# Nanobody swaps against a DUF1127 domain-containing protein

Target, a DUF1127 domain-containing protein from Paracoccaceae: MAFAHDVQYLEHSLADRLHLLRAAFVEWNARRAVFRQVTDELSVLSDRDLADLGFSRLDIPRVAREAAAAV

Starting nanobody: QVKLEESGGGSVQAGGSLRLSCAASGHISRVLSMGWFRQVPGKEREGVARIIPIIDRTWYADSVRDRFTISQDNAKNTVYLQMNSLKLEDTAIYYCTLGNGLLPSRPGPDDVWGQGTQVTVSS

The site was largely helical and hydrophobic, lined by target V34, V38, L42, L45, L53, F55 and V63, alongside the acidic E41, D49 and D52. The nanobody's CDR2 reached V34, V38, F55 and V63, while CDR3 lay along the stretch from E41 to L53. Numbering is sequential along each chain, not by an antibody scheme.

All structures were computed, and each swap's effect was inferred from a model's assessment of the interface, not measured.

## Step 1: P104->I

Binder P104, in CDR3, rested against target D49, D52 and L53. With isoleucine there, predicted affinity was essentially unchanged, and the starting design remained the current lead. I104 touched target L45 instead, binder L103 lost that contact, and binder D62 formed a salt bridge with target R48. The gains and losses may have cancelled.

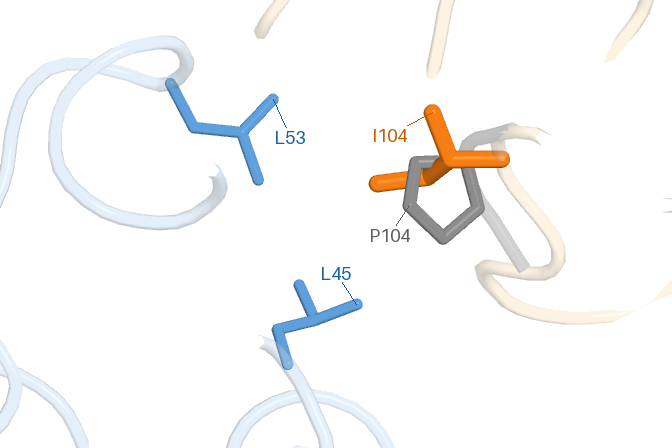
P104->I near target L45 and L53, with the old binder laid onto the new pose (old side chain gray, new orange, target residues blue). Each close-up shows one of several predicted models, with close polar atoms joined by dashes; a bond that most other predictions lack is treated as absent in the text.

## Step 2: I55->R and S105->A

I55, in CDR2, packed against target V38, F55 and V63, while S105, in CDR3, had no lasting contact. The pair scored below the current lead and could not be placed reliably. A charge in that hydrophobic patch was the likelier problem, though neither swap was tried alone.

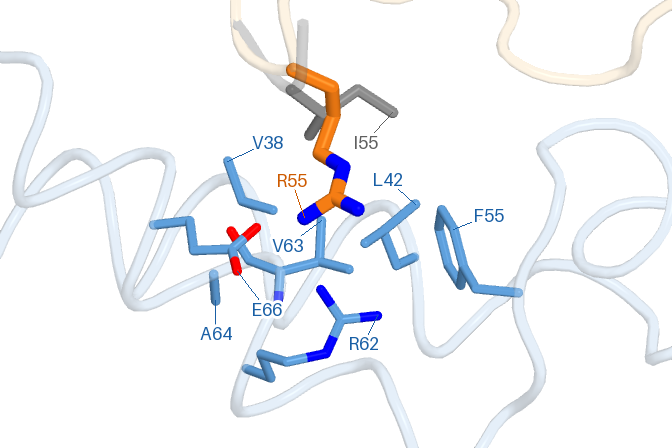
I55->R laid onto the earlier design's pose, near target V38, F55, R62 and V63.

## Step 3: L103->Y

CDR3's L103 leaned on target L45. Tyrosine raised predicted affinity sharply and was carried forward. Y103 kept the same partner, binder I52 gained target L53, and binder R57 no longer sat near the like-charged target R62. The broad ring may have covered L45 better and settled the neighbouring loop.

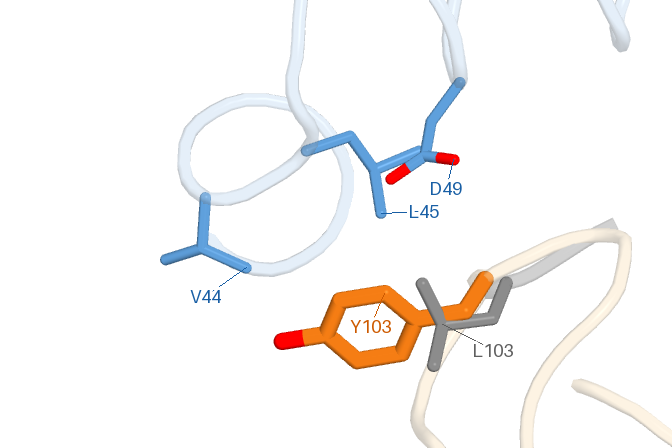
L103->Y with target V44, L45 and D49.

## Step 4: L102->F and Y103->I

In CDR3, L102 touched target E41 and L42, and Y103 touched L45. Together the swaps were expected to hurt, and they were dropped. F102 extended to L45 and I103 stayed on it, but binder P104 lost target D52. Given step 3, removing the tyrosine was a plausible cause.

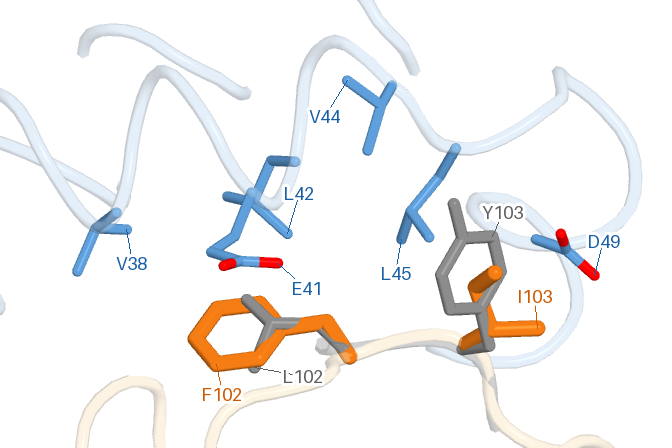
L102->F and Y103->I with target V38, E41, L42 and L45.

## Step 5: P104->V

P104 still sat on target D49, D52 and L53. Predicted binding was much weaker with valine, so proline stayed. V104 traded D52 for L45, and binder Y103 lost its hold on L45. Proline's constrained backbone may have been positioning the tyrosine.

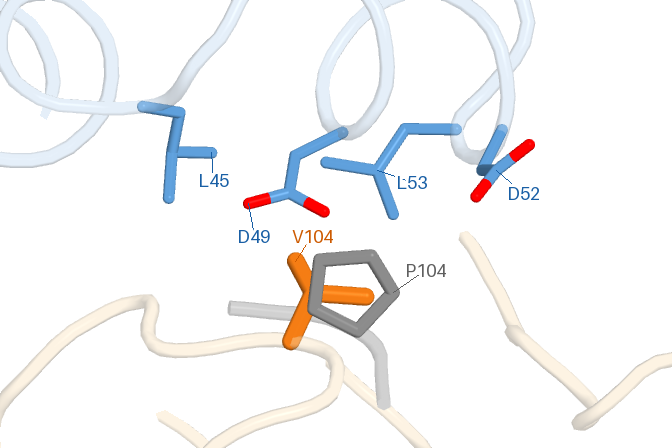
P104->V with target L45, D49, D52 and L53.

## Step 6: R106->A

CDR3's R106 formed a salt bridge with target D49. Alanine was predicted to be severely damaging and was not kept. A106 made no persistent contact, suggesting that the charge pair at this acidic edge mattered.

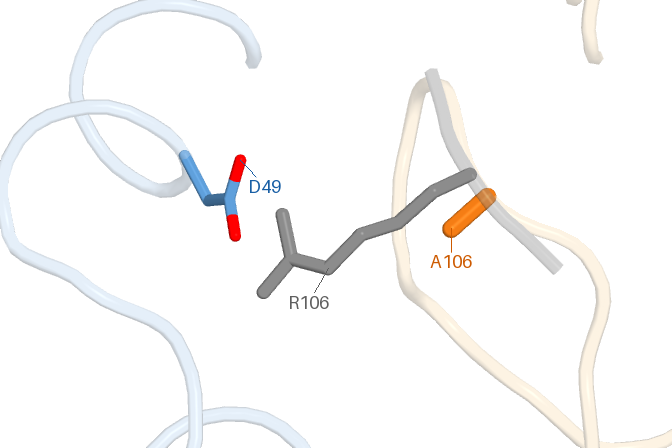
R106->A with target D49.

## Step 7: R30->S and L102->F

R30, in CDR1, lay against target V34, and L102 against E41 and L42. Predicted affinity rose, and this variant became the current lead. S30 was out of contact, while F102 added target V38 and L45, and binder I55 regained V38. The ring probably filled the hydrophobic surface more fully, but its share could not be separated from that of R30->S.

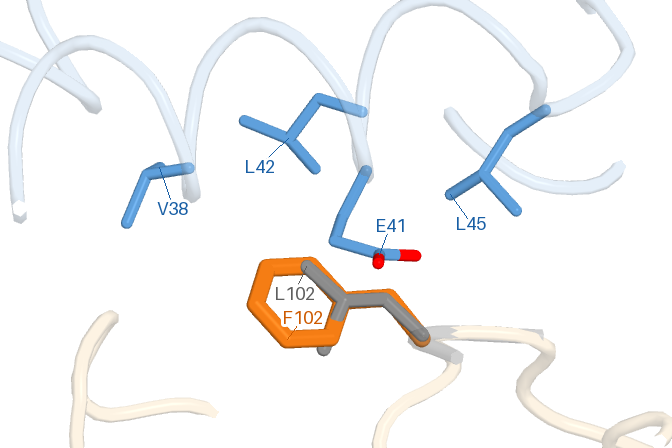
L102->F with target V38, E41, L42 and L45.

## Step 8: F102->L and P104->V

F102 spanned target V38, E41, L42 and L45, and P104 covered D49, D52 and L53. The variant scored far below the current lead, with no dependable pose. Valine had already been costly in step 5, so the drop could not be pinned on losing the phenylalanine.

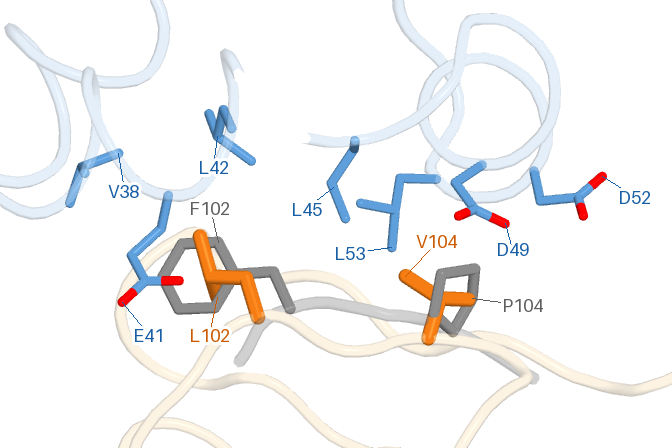
F102->L and P104->V with target V38, E41, L42, L45, D49, D52 and L53.

## Step 9: F102->W

This step replaced only the ring lying on target V38, E41, L42 and L45. Predicted affinity fell steeply, and F102 was retained. W102 missed L45, and binder L32 lost target Q37. The larger indole may have been too bulky to seat in the same way.

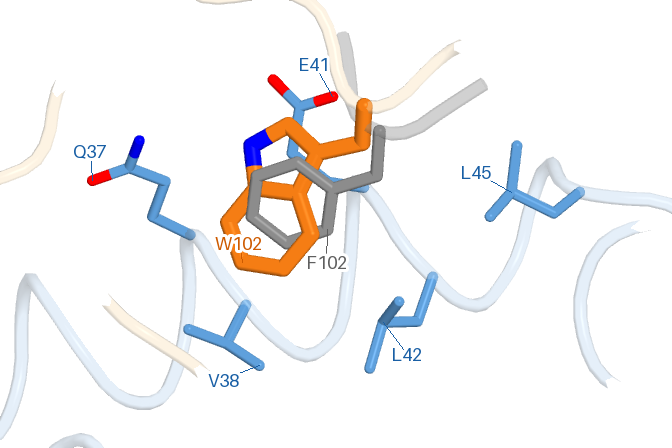
F102->W with target Q37, V38, E41, L42 and L45.

## Step 10: S105->R

S105 had no regular partner on the target. Arginine was predicted to be tolerated, with no clear gain, and the current lead stood. R105 made a salt bridge with target D52 but also approached target R48, so repulsion may have offset the attraction.

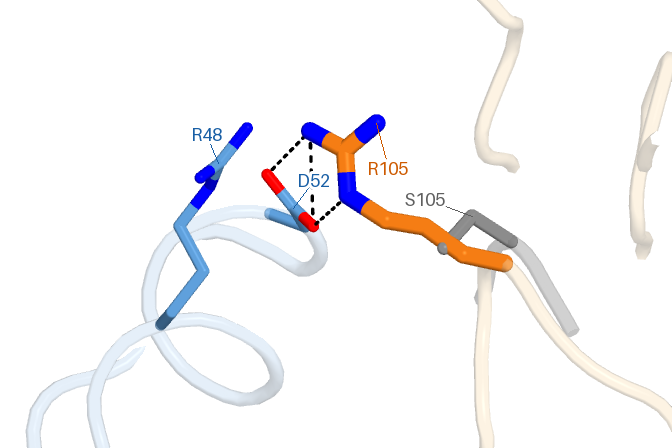
S105->R with target R48 and D52.

## Step 11: P104->V

The proline on target D49, D52 and L53 was swapped for valine again, now with S30 and F102 present. Predicted binding was far weaker, and the swap was discarded. The pose shifted: V104 moved to target E41 and L45, hydrogen-bonding to E41 through its backbone, and binder D62 ended up near the like-charged target D49 and D52. This supported a role for proline in holding CDR3 in register.

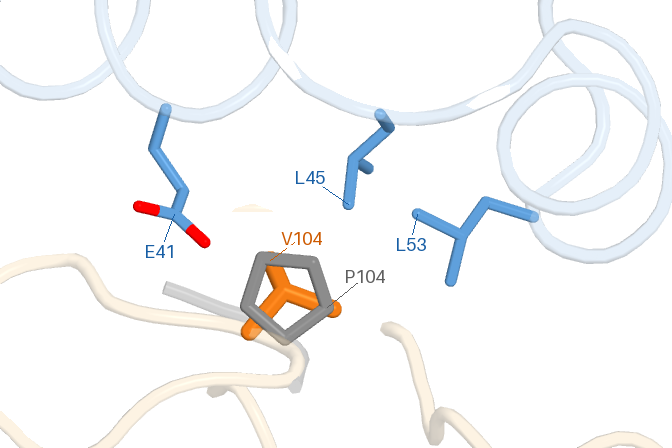
P104->V near target E41, L45 and L53, with the old binder laid onto the new pose.

## Step 12: R57->Y and G101->N

R57, in CDR2, hydrogen-bonded to the backbone of target L53 and packed against F55. G101, in CDR3, only grazed E41. The combination was predicted to be damaging and was set aside. Y57 touched L53 without the hydrogen bond, binder I55 lost F55, and N101 still just brushed E41. The missing bond was a reasonable suspect, although losing glycine's flexibility could also have contributed.

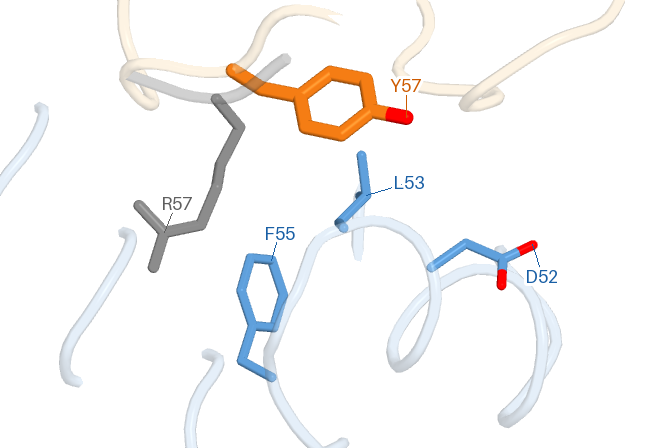
R57->Y with target D52, L53 and F55.

## Step 13: F102->H

F102, on target V38, E41, L42 and L45, was exchanged for another ring. Histidine scored far below the current lead and gave no trustworthy pose. A smaller, polar ring presumably suited these mostly aliphatic partners poorly.

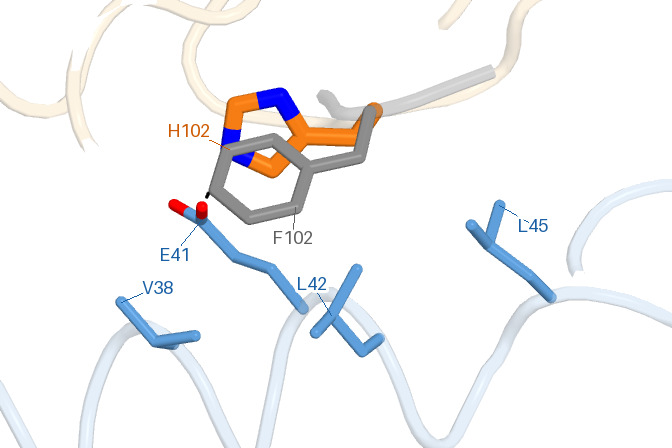
F102->H with target V38, E41, L42 and L45.

## Step 14: I54->W

CDR2's I54 nestled against target V34 and V38. Tryptophan was expected to hurt badly, so isoleucine remained. The binding position became uncertain, leaving no contacts to interpret, but crowding against the helix was a possible cause.

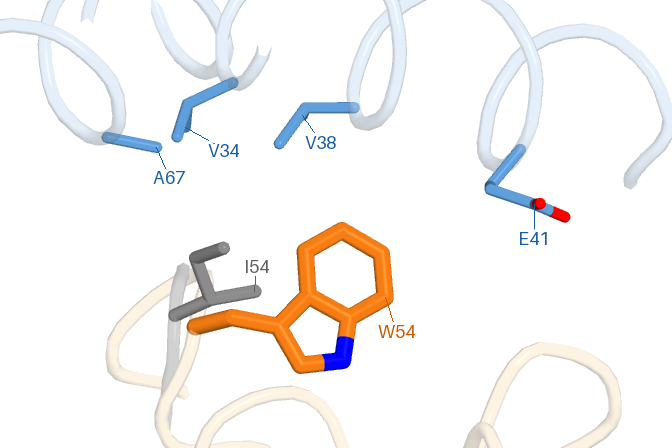
I54->W with target V34, V38, E41 and A67.

## Step 15: I55->M

I55 contacted target V38, F55 and V63. Predicted affinity fell with methionine, which was not adopted. M55 kept V63 and reached L42 but lost V38 and F55. Hydrophobicity alone seemed insufficient, and isoleucine's compact, branched shape may have fitted better.

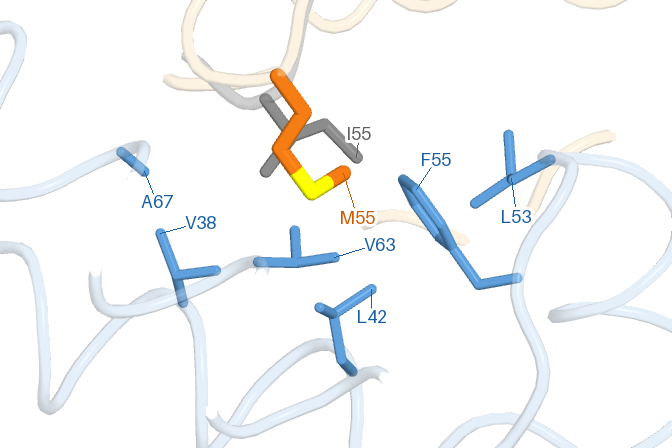
I55->M with target V38, L42, F55 and V63.

## Step 16: L32->Y

L32, in CDR1, touched target Q37. Tyrosine was predicted to be advantageous and joined the current lead. Y32 itself made no steady contact, but binder V31 now packed against target V34, Q37 and V38, while binder I55 gave up V38. The benefit was probably indirect, through a repositioned CDR1.

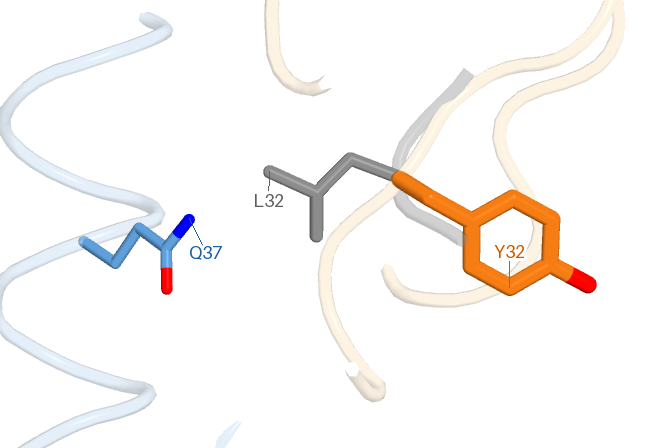
L32->Y with target Q37.

## Step 17: P104->S

P104 continued to cover target D49, D52 and L53. Predicted binding was weaker with serine, and the current lead was kept. S104 only skimmed D52 and L53, probably offering too little surface and backbone restraint.

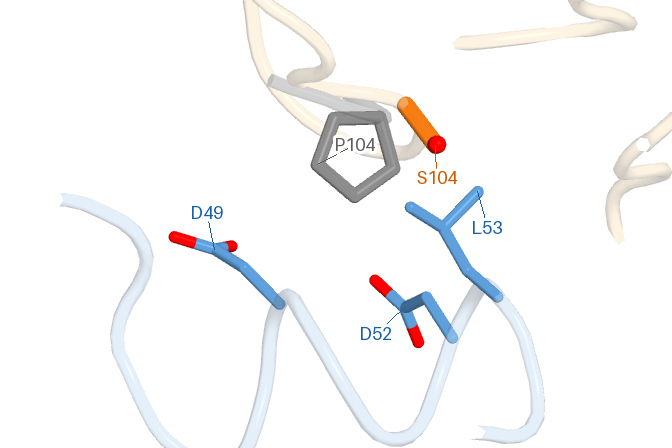
P104->S with target D49, D52 and L53.

## The final design

The best design came from step 16 and carried R30->S, L32->Y, L102->F and L103->Y. It scored far above the start, with a confidently predicted interface.

Final nanobody: QVKLEESGGGSVQAGGSLRLSCAASGHISSVYSMGWFRQVPGKEREGVARIIPIIDRTWYADSVRDRFTISQDNAKNTVYLQMNSLKLEDTAIYYCTLGNGFYPSRPGPDDVWGQGTQVTVSS

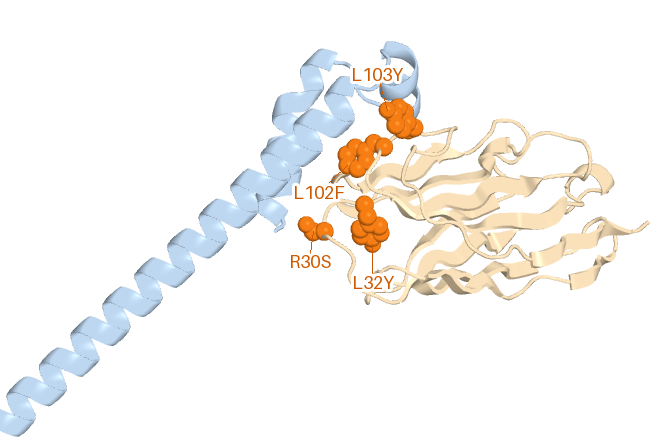
The final complex, with the target pale blue, the binder pale orange and side chains that differ from the start as orange spheres.

## What this target wants

The predictions favored hydrophobic side chains of well-matched size. In CDR3, binder F102 covered target V38, E41 and L42, and Y103 covered L45. Binder V31 and I54 shared target V34 and V38, I55 met F55 and V63, I52 touched L53, and W59 lay on D52.

Proline was the preferred residue at binder position 104, over target D49, D52 and L53. Isoleucine was tolerated in the starting design, but valine and serine scored lower in later ones. Tyrosine was favored at binder position 32, apparently for its effect on V31.

Among polar residues, the predictions supported keeping binder R106, although its salt bridge to target D49 was not among the final model's contacts. They more tentatively supported R57, for its bond to the backbone of target L53. Extra positive charge at binder position 105 brought no clear gain.

The predictions argued against tryptophan at binder positions 54 and 102, histidine at 102, and methionine and probably arginine at 55.